# Fitting an antibody Fv to a bacterial endonuclease

The site on this bacterial endonuclease posed a mixed chemical problem: acidic and basic side chains lay beside tyrosine rings on a largely helical surface. A binder had to cover nonpolar atoms while compensating the charged groups it took out of water.

Target sequence: MPFHVYILRSESTNRFYIGQTQDLEERLVYHNANYSKSLRNRGPWHLVYKQGYSTRVEAVRRERQIKSWKDRDMIERLVRASR

Starting Fv: VH: DVQLQESGPSLVKPSQTLSLTCSVTGDSISSYGWSWIRKFPGNRLEYMGYVRKSGSTYYNPSLKSRISITRDTSKNQYYLDLNSVTTEDTATYYCANLLLAYWGQGTLVTVSA VL: DIVLTQSPATLSVTPGNSVSLSCRASQSVDEELHWYQQKSHESPRLLIKAADDRVSGIPSRFSGSGSGTDFTLSINSVETEDFGMYFCQQRYSQPTTFGGGTKLEIK

Modelled complex:
């Protein structure tokens, strides 16, 4: 499963960030070094959810689906269920 | 303070393997990811690949099966091997941290018969 | 691969004047565009990350802007130590790629 949808939680703000990637380990380092504007200065960010997919299209579709909820409680439930 | 320094031959013959060492001081290489980058004559930069903190690697598809990046945590060094070189592999080679914020000084490697 | 096209290839400027360097991506990289300076016989130096976030220790005369596909590095009141090569770099999508560079030289 080379593609991942992931959710980060900010330790300082408790906000969630939803993304997709081919390299989750590299991506987490990148975000916590403030290389992306949307996460800048709101770290540290911790991985709280991941799901693998065989294609980029599947991962992008799931990313868009989760973002479309615009509902913190739904994201919290997803994160809790994945534990 | 983290410092990186490249070492290896300055001249390699075509068809041979180009082998370089990056010596890291000031922190353990097992705590971070590390990259190789090269700059061709004419100022074109190419990202070659990296080794992750976990020890797994990523290689630029343009280099495919010719490239290997390895590390030796006991020596605090990581390595580049580039197989079957041609004159088109002549470049200045840099080691750097994963995100390219800290770079070594660079080493020019010429591939010539 | 995402292609980054930098223009102009060479920019001649008198110290004290201001310049803008362009980087255009072949597809959107959001704000994940980074700028490097490389002077003769030196390693690249990260100037700006994430389009507009100037790295600690970089003079305030350097600034970045843009999003999506069009990005600009601005240097206000160029100083003699600013001459050299400037590269943009994206890490939005693998493989990581660099622009072809802009050479900033004395007029």
């Amino acid at each position: 499963m080379p593609f991942h949808v992931y959710i980060l939680r900010s330790e300082s703000t408790n906000r969630f960030y939803i993304g997709q990637t081919q390299d989750l380990e590299e991506r987490l380092v990148y975000h916590n070094a403030n290389y992306s504007k949307s996460l800048r200065n709101r770290g540290p960010w911790h991985l709280v959810y991941k799901q693998g997919y065989s294609t980029r299209v599947e991962a992008v579709r799931r990313e868009r689906q989760i973002k479309s909820w615009k509902d913190r409680d739904m994201i919290e439930r997803l994160v809790r269920a994945s534990r | 303070d983290v410092q990186l320094q490249e070492s290896g031959p300055s001249l390699v013959k075509p068809s041979q393997t180009l082998s370089l060492t990056c010596s890291v001081t000031g922190d353990s290489i097992s705590s971070y990811g590390w990259s190789w980058i090269r700059k061709f004559p004419g100022n074109r930069l190419e990202y070659m690949g990296y080794v992750r903190k976990s020890g797994s690697t990523y290689y630029n598809p343009s280099l495919k099966s010719r490239i290997s990046i390895t590390r030796d945590t006991s020596k605090n060094q990581y390595y580049l091997d580039l197989n079957s070189v041609t004159t088109e592999d002549t470049a200045t080679y840099y080691c750097a941290n994963l995100l390219l914020a800290y770079w070594g000084q660079g080493t020019l490697v010429t591939v010539s018969a | 691969d995402i292609v980054l096209t930098q223009s102009p290839a060479t920019l001649s400027v008198t110290p004290g004047n201001s310049v803008s360097l362009s980087c255009r991506a072949s597809q959107s990289v959001d704000e994940e565009l980074h700028w490097y300076q490389q002077k003769s016989h030196e390693s690249p130096r990260l100037l700006i990350k994430a389009a507009d976030d100037r790295v600690s220790g970089i003079p305030s005369r350097f600034s970045g802007s843009g999003s999506g596909t069009d990005f600009t590095l601005s240097i206000n009141s160029v100083e003699t130590e600013d001459f050299g090569m400037y590269f943009c770099q994206q890490r939005y999508s693998q493989p990581t790629t660099f622009g072809g560079g802009t050479k900033l030289e004395i007029k």

All structures and binding effects here were computed and would need experimental confirmation. Numbering is sequential along each chain, without an antibody scheme. Binder residues are marked heavy or light; all others are the target's.

## 1. Heavy L98F and L99Y, light E31M and R91F

Heavy L98 lay against E26 and V29, heavy L99 against V29, Y30 and Y35, and light E31 against K37. Light R91 formed a salt bridge with E26. With all four replaced, the interface was predicted to bind far worse than the start, and no reliable pose emerged. Three new rings may have crowded the helix.

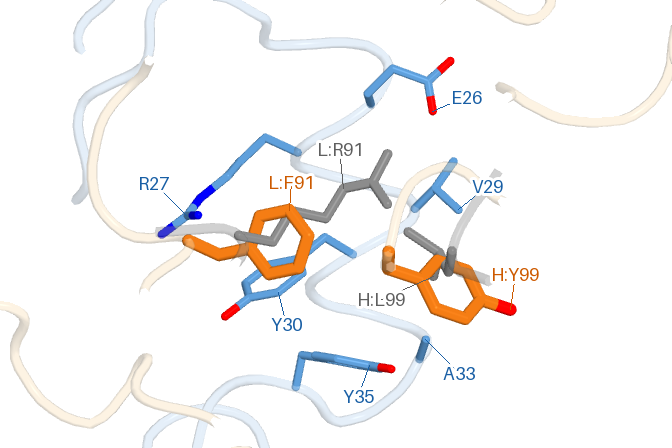
Heavy L99Y and light R91F near E26, Y30 and Y35, with old side chains gray, new ones orange and target residues blue. Each close-up shows one of several predicted models, with close polar atoms joined by dashes; the text follows the consensus of the predictions, so the two can differ.

## 2. Heavy A101G, light R91G

Heavy A101 grazed Y35, while light R91 paired with E26 and leaned on Y30. My read of the prediction was a large loss in affinity. The model settled on no clear arrangement, so lost charge pairing and looser loops were only possible explanations.

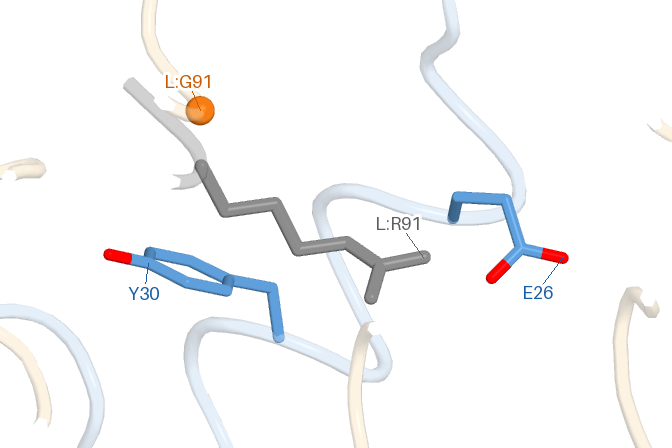
Light R91G beside E26 and Y30.

## 3. Heavy S54A, light A50L

Heavy S54 hydrogen-bonded to E25, and light A50 sat against Y35 and S36. Together, the replacements severely impaired predicted binding, leaving the start as the incumbent. The pose was uncertain; either the missing hydroxyl or the bulkier leucine could have been responsible.

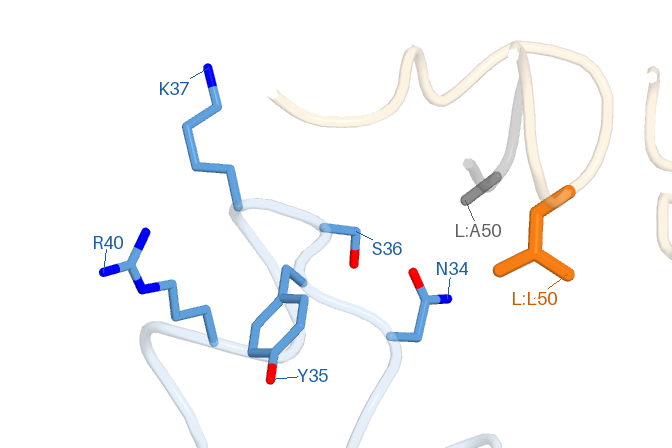
Light A50L near Y35, S36 and K37.

## 4. Heavy R52L, light E32V

Heavy R52 made a salt bridge with D23. Light E32 made another with R27 and hydrogen-bonded to Y30. Computed affinity after these replacements stood above the incumbent's, and both were carried forward.

Heavy L52 now rested on E25 and E26, and light V32 on Y30. Light S93 and Q94 gained hydrogen bonds to Q22, and light D53 paired with R40, although hydrogen bonds to E25, Y30 and Y35 were lost elsewhere. Perhaps the old salt bridges had scarcely repaid their desolvation, but neither replacement was tested alone.

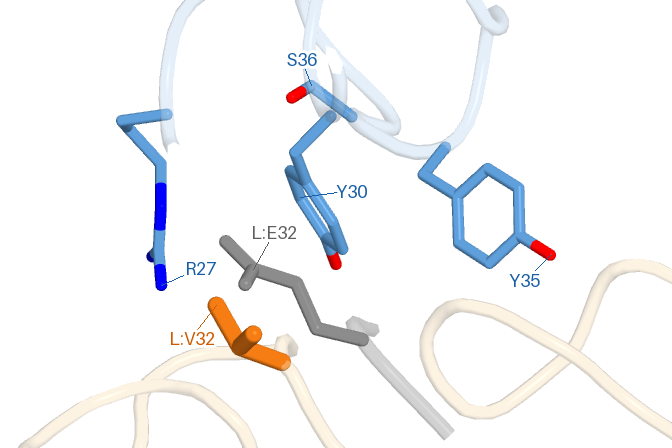
Light E32V near R27 and Y30.

## 5. Light Q94L

Light Q94 touched Q22 and held it through a backbone hydrogen bond. Compared with the incumbent, leucine produced tighter modelled binding and was kept. Both contacts persisted, so they did not explain the gain; leucine may simply have been cheaper to bury.

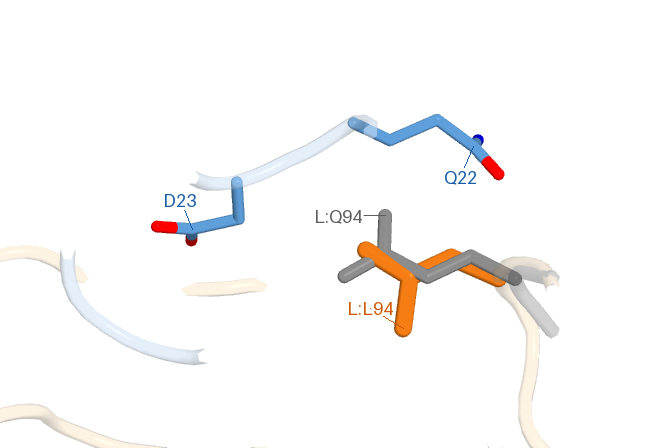
Light Q94L beside Q22 and D23.

## 6. Heavy L52R, light R91M

Heavy L52 contacted E25 and E26, while light R91 still paired with E26. Given these replacements, the binder was expected to bind worse. Heavy R52 recovered its D23 salt bridge, and light M91 kept the Y30 contact but lost E26. The restored charge pair apparently did not cover what was surrendered.

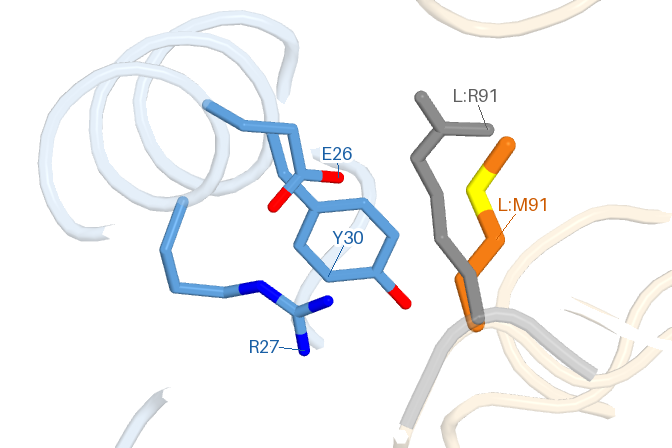
Light R91M near E26, R27 and Y30.

## 7. Light D52R and L94Y

Light D52 formed a salt bridge with K37, and light L94 lay on Q22. For this variant, predicted binding was much weaker, with no dependable pose. Arginine near K37 could have been repelled, or tyrosine could have been too large beside Q22.

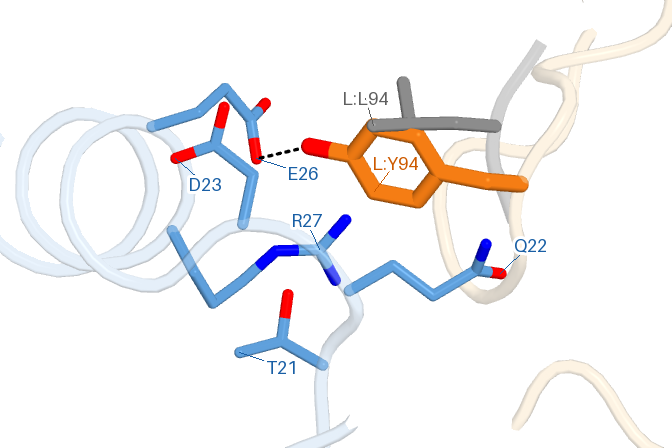
Light L94Y near Q22, D23 and E26.

## 8. Heavy L52R, light R91Q

These replacements again removed the heavy-chain leucine covering E25 and E26 and the light-chain arginine paired with E26. I read the calculation as a probable loss in affinity. Light Q91 hydrogen-bonded to E26, heavy R52 regained D23, and light K49 sat close to the like-charged R40. A neutral partner may have served E26 less well, though the heavy-chain reversion confounded this, as in design 6.

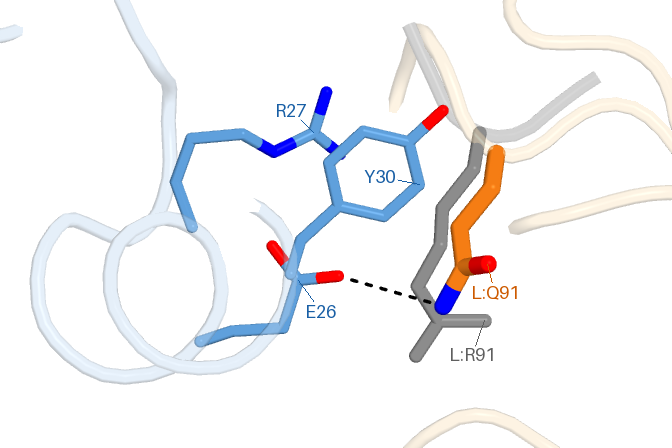
Light R91Q near E26, R27 and Y30.

## 9. Heavy L99W, light R91Y

Heavy L99 nestled among V29, Y30 and Y35, and light R91 engaged E26, R27 and Y30. Introducing both aromatics sharply impaired computed binding. No trustworthy structure resulted, but the resemblance to design 1 suggested crowding, loss of the salt bridge, or both.

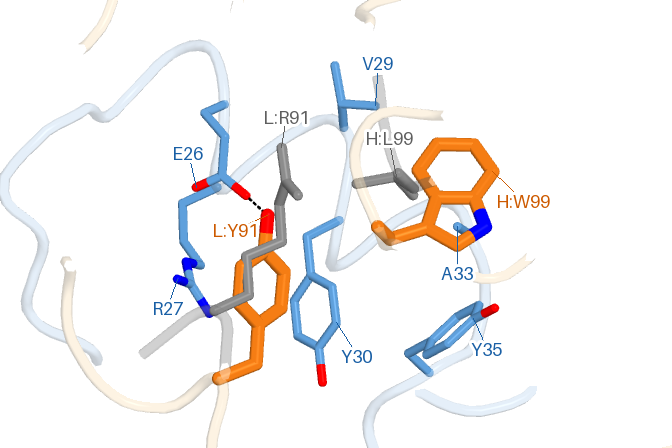
Heavy L99W and light R91Y near E26, V29, Y30 and Y35.

## 10. Heavy K53R

Heavy K53 only brushed E25. Predicted affinity after the replacement stood about level with that of the incumbent, which remained design 5. Arginine made the same glancing contact, as seemed reasonable for a conservative change at the rim.

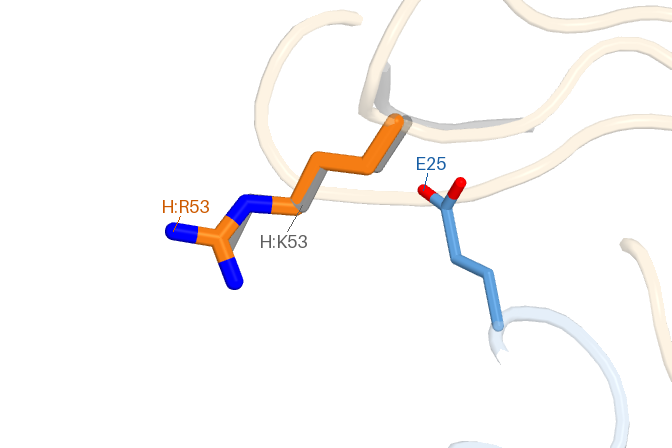
Heavy K53R beside E25.

## 11. Light K49Y and A50S

Light K49, a framework residue, hydrogen-bonded to the A33 backbone and touched Y35. Light A50 had only marginal contacts by this stage. The pair produced tighter predicted binding and became the new incumbent.

Light Y49 fitted against Y30, A33, Y35 and L39 and bonded to the Y30 backbone; light S50 also hydrogen-bonded to Y30. Heavy N97, A101 and Y102 gained contacts with Y35, while light D52 lost its K37 salt bridge. Better enclosure of the target's tyrosines probably outweighed that loss.

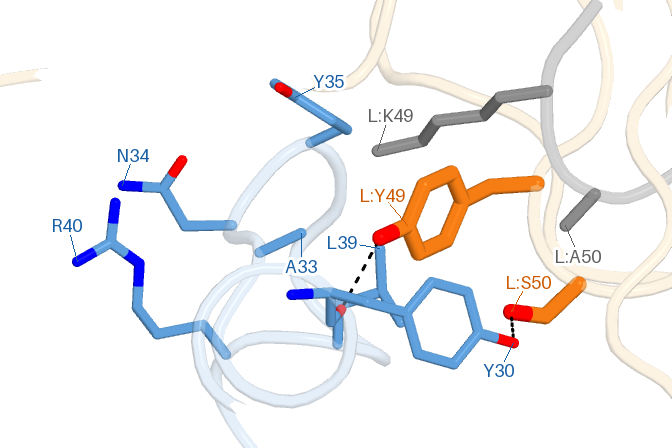
Light K49Y and A50S near Y30, A33, Y35 and L39.

## 12. Heavy K53R and L99M, light S28D and S50A

Heavy K53 skimmed E25, and heavy L99 touched V29, Y30 and Y35. Light S28 had no persistent partner, while light S50 bonded to Y30. With these four replacements, the binder was expected to bind better, and all were kept.

Heavy M99 extended the packing to E26, light D28 formed a salt bridge with R64, and light A50 rested on Y30. Heavy R53 stayed peripheral. The flexible methionine and new charge pair were plausible contributors, though neither was isolated.

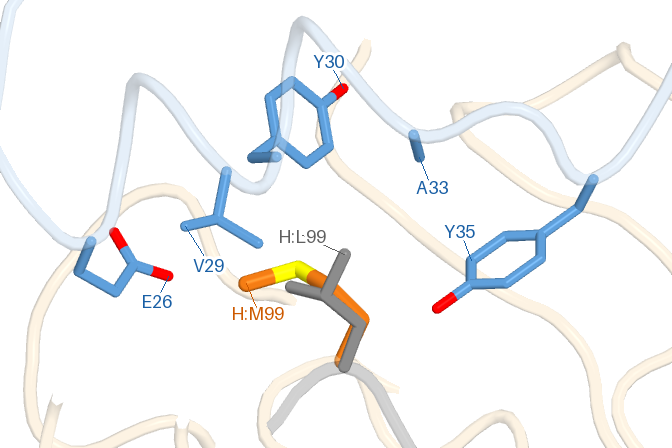
Heavy L99M near E26, V29, Y30 and Y35.

## 13. Light Y92L

Light Y92 lay against Q20 and V60, with a backbone hydrogen bond to Q20 and another hydrogen bond to E63. The leucine variant's interface was predicted to bind far worse. Leucine scarcely reached Q20 and R27, and the contacts of light D28 with R64 and light E31 with Y17 also suffered. The tyrosine seemed to brace this whole flank.

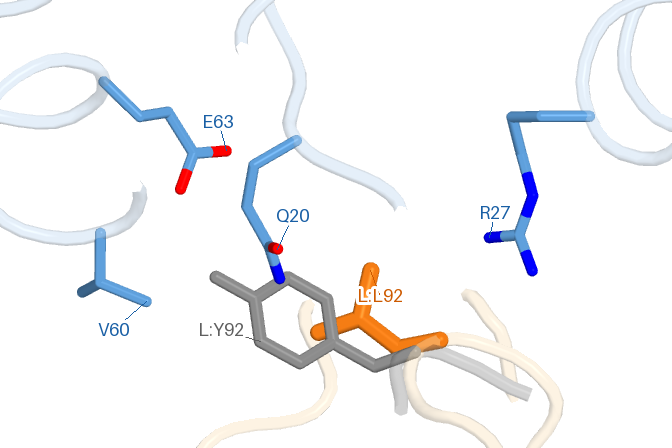
Light Y92L near Q20, V60 and E63.

## 14. Heavy Y102M, light Y92F

Heavy Y102 touched Y35, and light Y92 spanned Q20, V60 and E63. My reading of the model was a steep drop in affinity, without a credible pose. Phenylalanine lacked the hydroxyl for E63, but altered packing around Y35 could also have mattered.

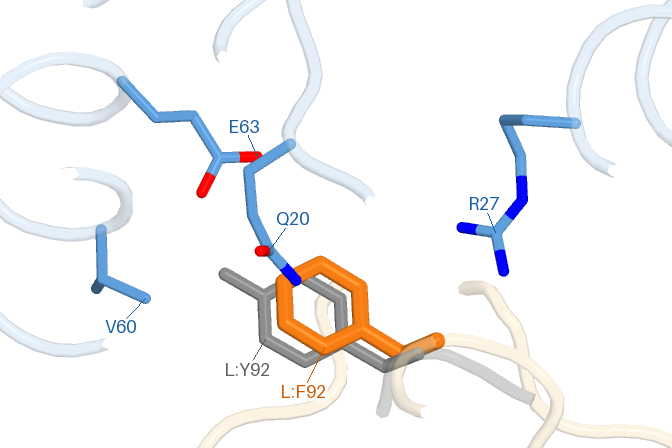
Light Y92F laid onto the earlier design's pose, near Q20, V60 and E63.

## 15. Heavy Y50K and L52F

Heavy Y50 hydrogen-bonded to D23 and touched E26, while heavy L52 covered E25 and E26. These replacements greatly impaired predicted binding and left the geometry unresolved. Despite the nearby acids, lysine may have been a poor substitute for the ring, or phenylalanine may not have fitted.

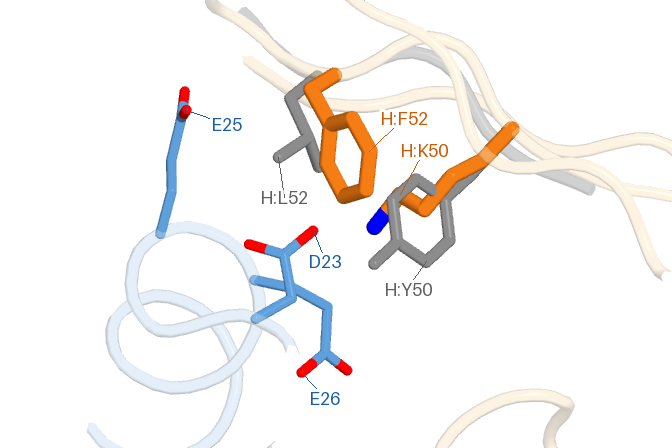
Heavy Y50K and L52F laid onto the earlier design's pose, near D23, E25 and E26.

## What the target wanted

Design 12 was the best overall, with a confidently modelled interface and predicted binding far better than the start's. It carried heavy R52L, K53R and L99M, and light S28D, E32V, K49Y and Q94L.

Final Fv: VH: DVQLQESGPSLVKPSQTLSLTCSVTGDSISSYGWSWIRKFPGNRLEYMGYVLRSGSTYYNPSLKSRISITRDTSKNQYYLDLNSVTTEDTATYYCANLMLAYWGQGTLVTVSA VL: DIVLTQSPATLSVTPGNSVSLSCRASQDVDEVLHWYQQKSHESPRLLIYAADDRVSGIPSRFSGSGSGTDFTLSINSVETEDFGMYFCQQRYSLPTTFGGGTKLEIK

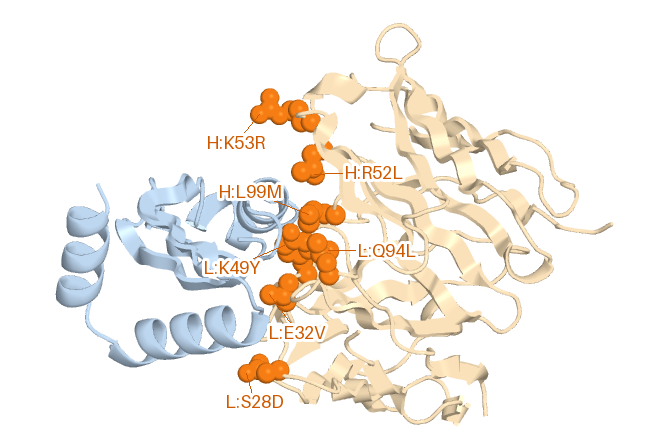
The final complex, with the target pale blue, the binder pale orange and side chains differing from the start as orange spheres.

The predictions favored surrounding V29, Y30 and Y35 with aliphatic side chains at heavy 98, heavy 99 and light 32, a tyrosine at light 49 and a small residue at light 50. Leucine suited light 94, beside Q22, and probably heavy 52.

Around that packing, they favored specific polar partners: heavy Y50 for D23, heavy S54 for E25, light R91 for E26, light D28 for R64 and, most directly tested, light Y92 for Q20 and E63.

They argued against losing that tyrosine, removing the charge at light 91, adding bulk at light 50, or placing rings at heavy 52, 98 or 99. Apart from light Y92L, those warnings came from combined replacements, so each position's share remained uncertain.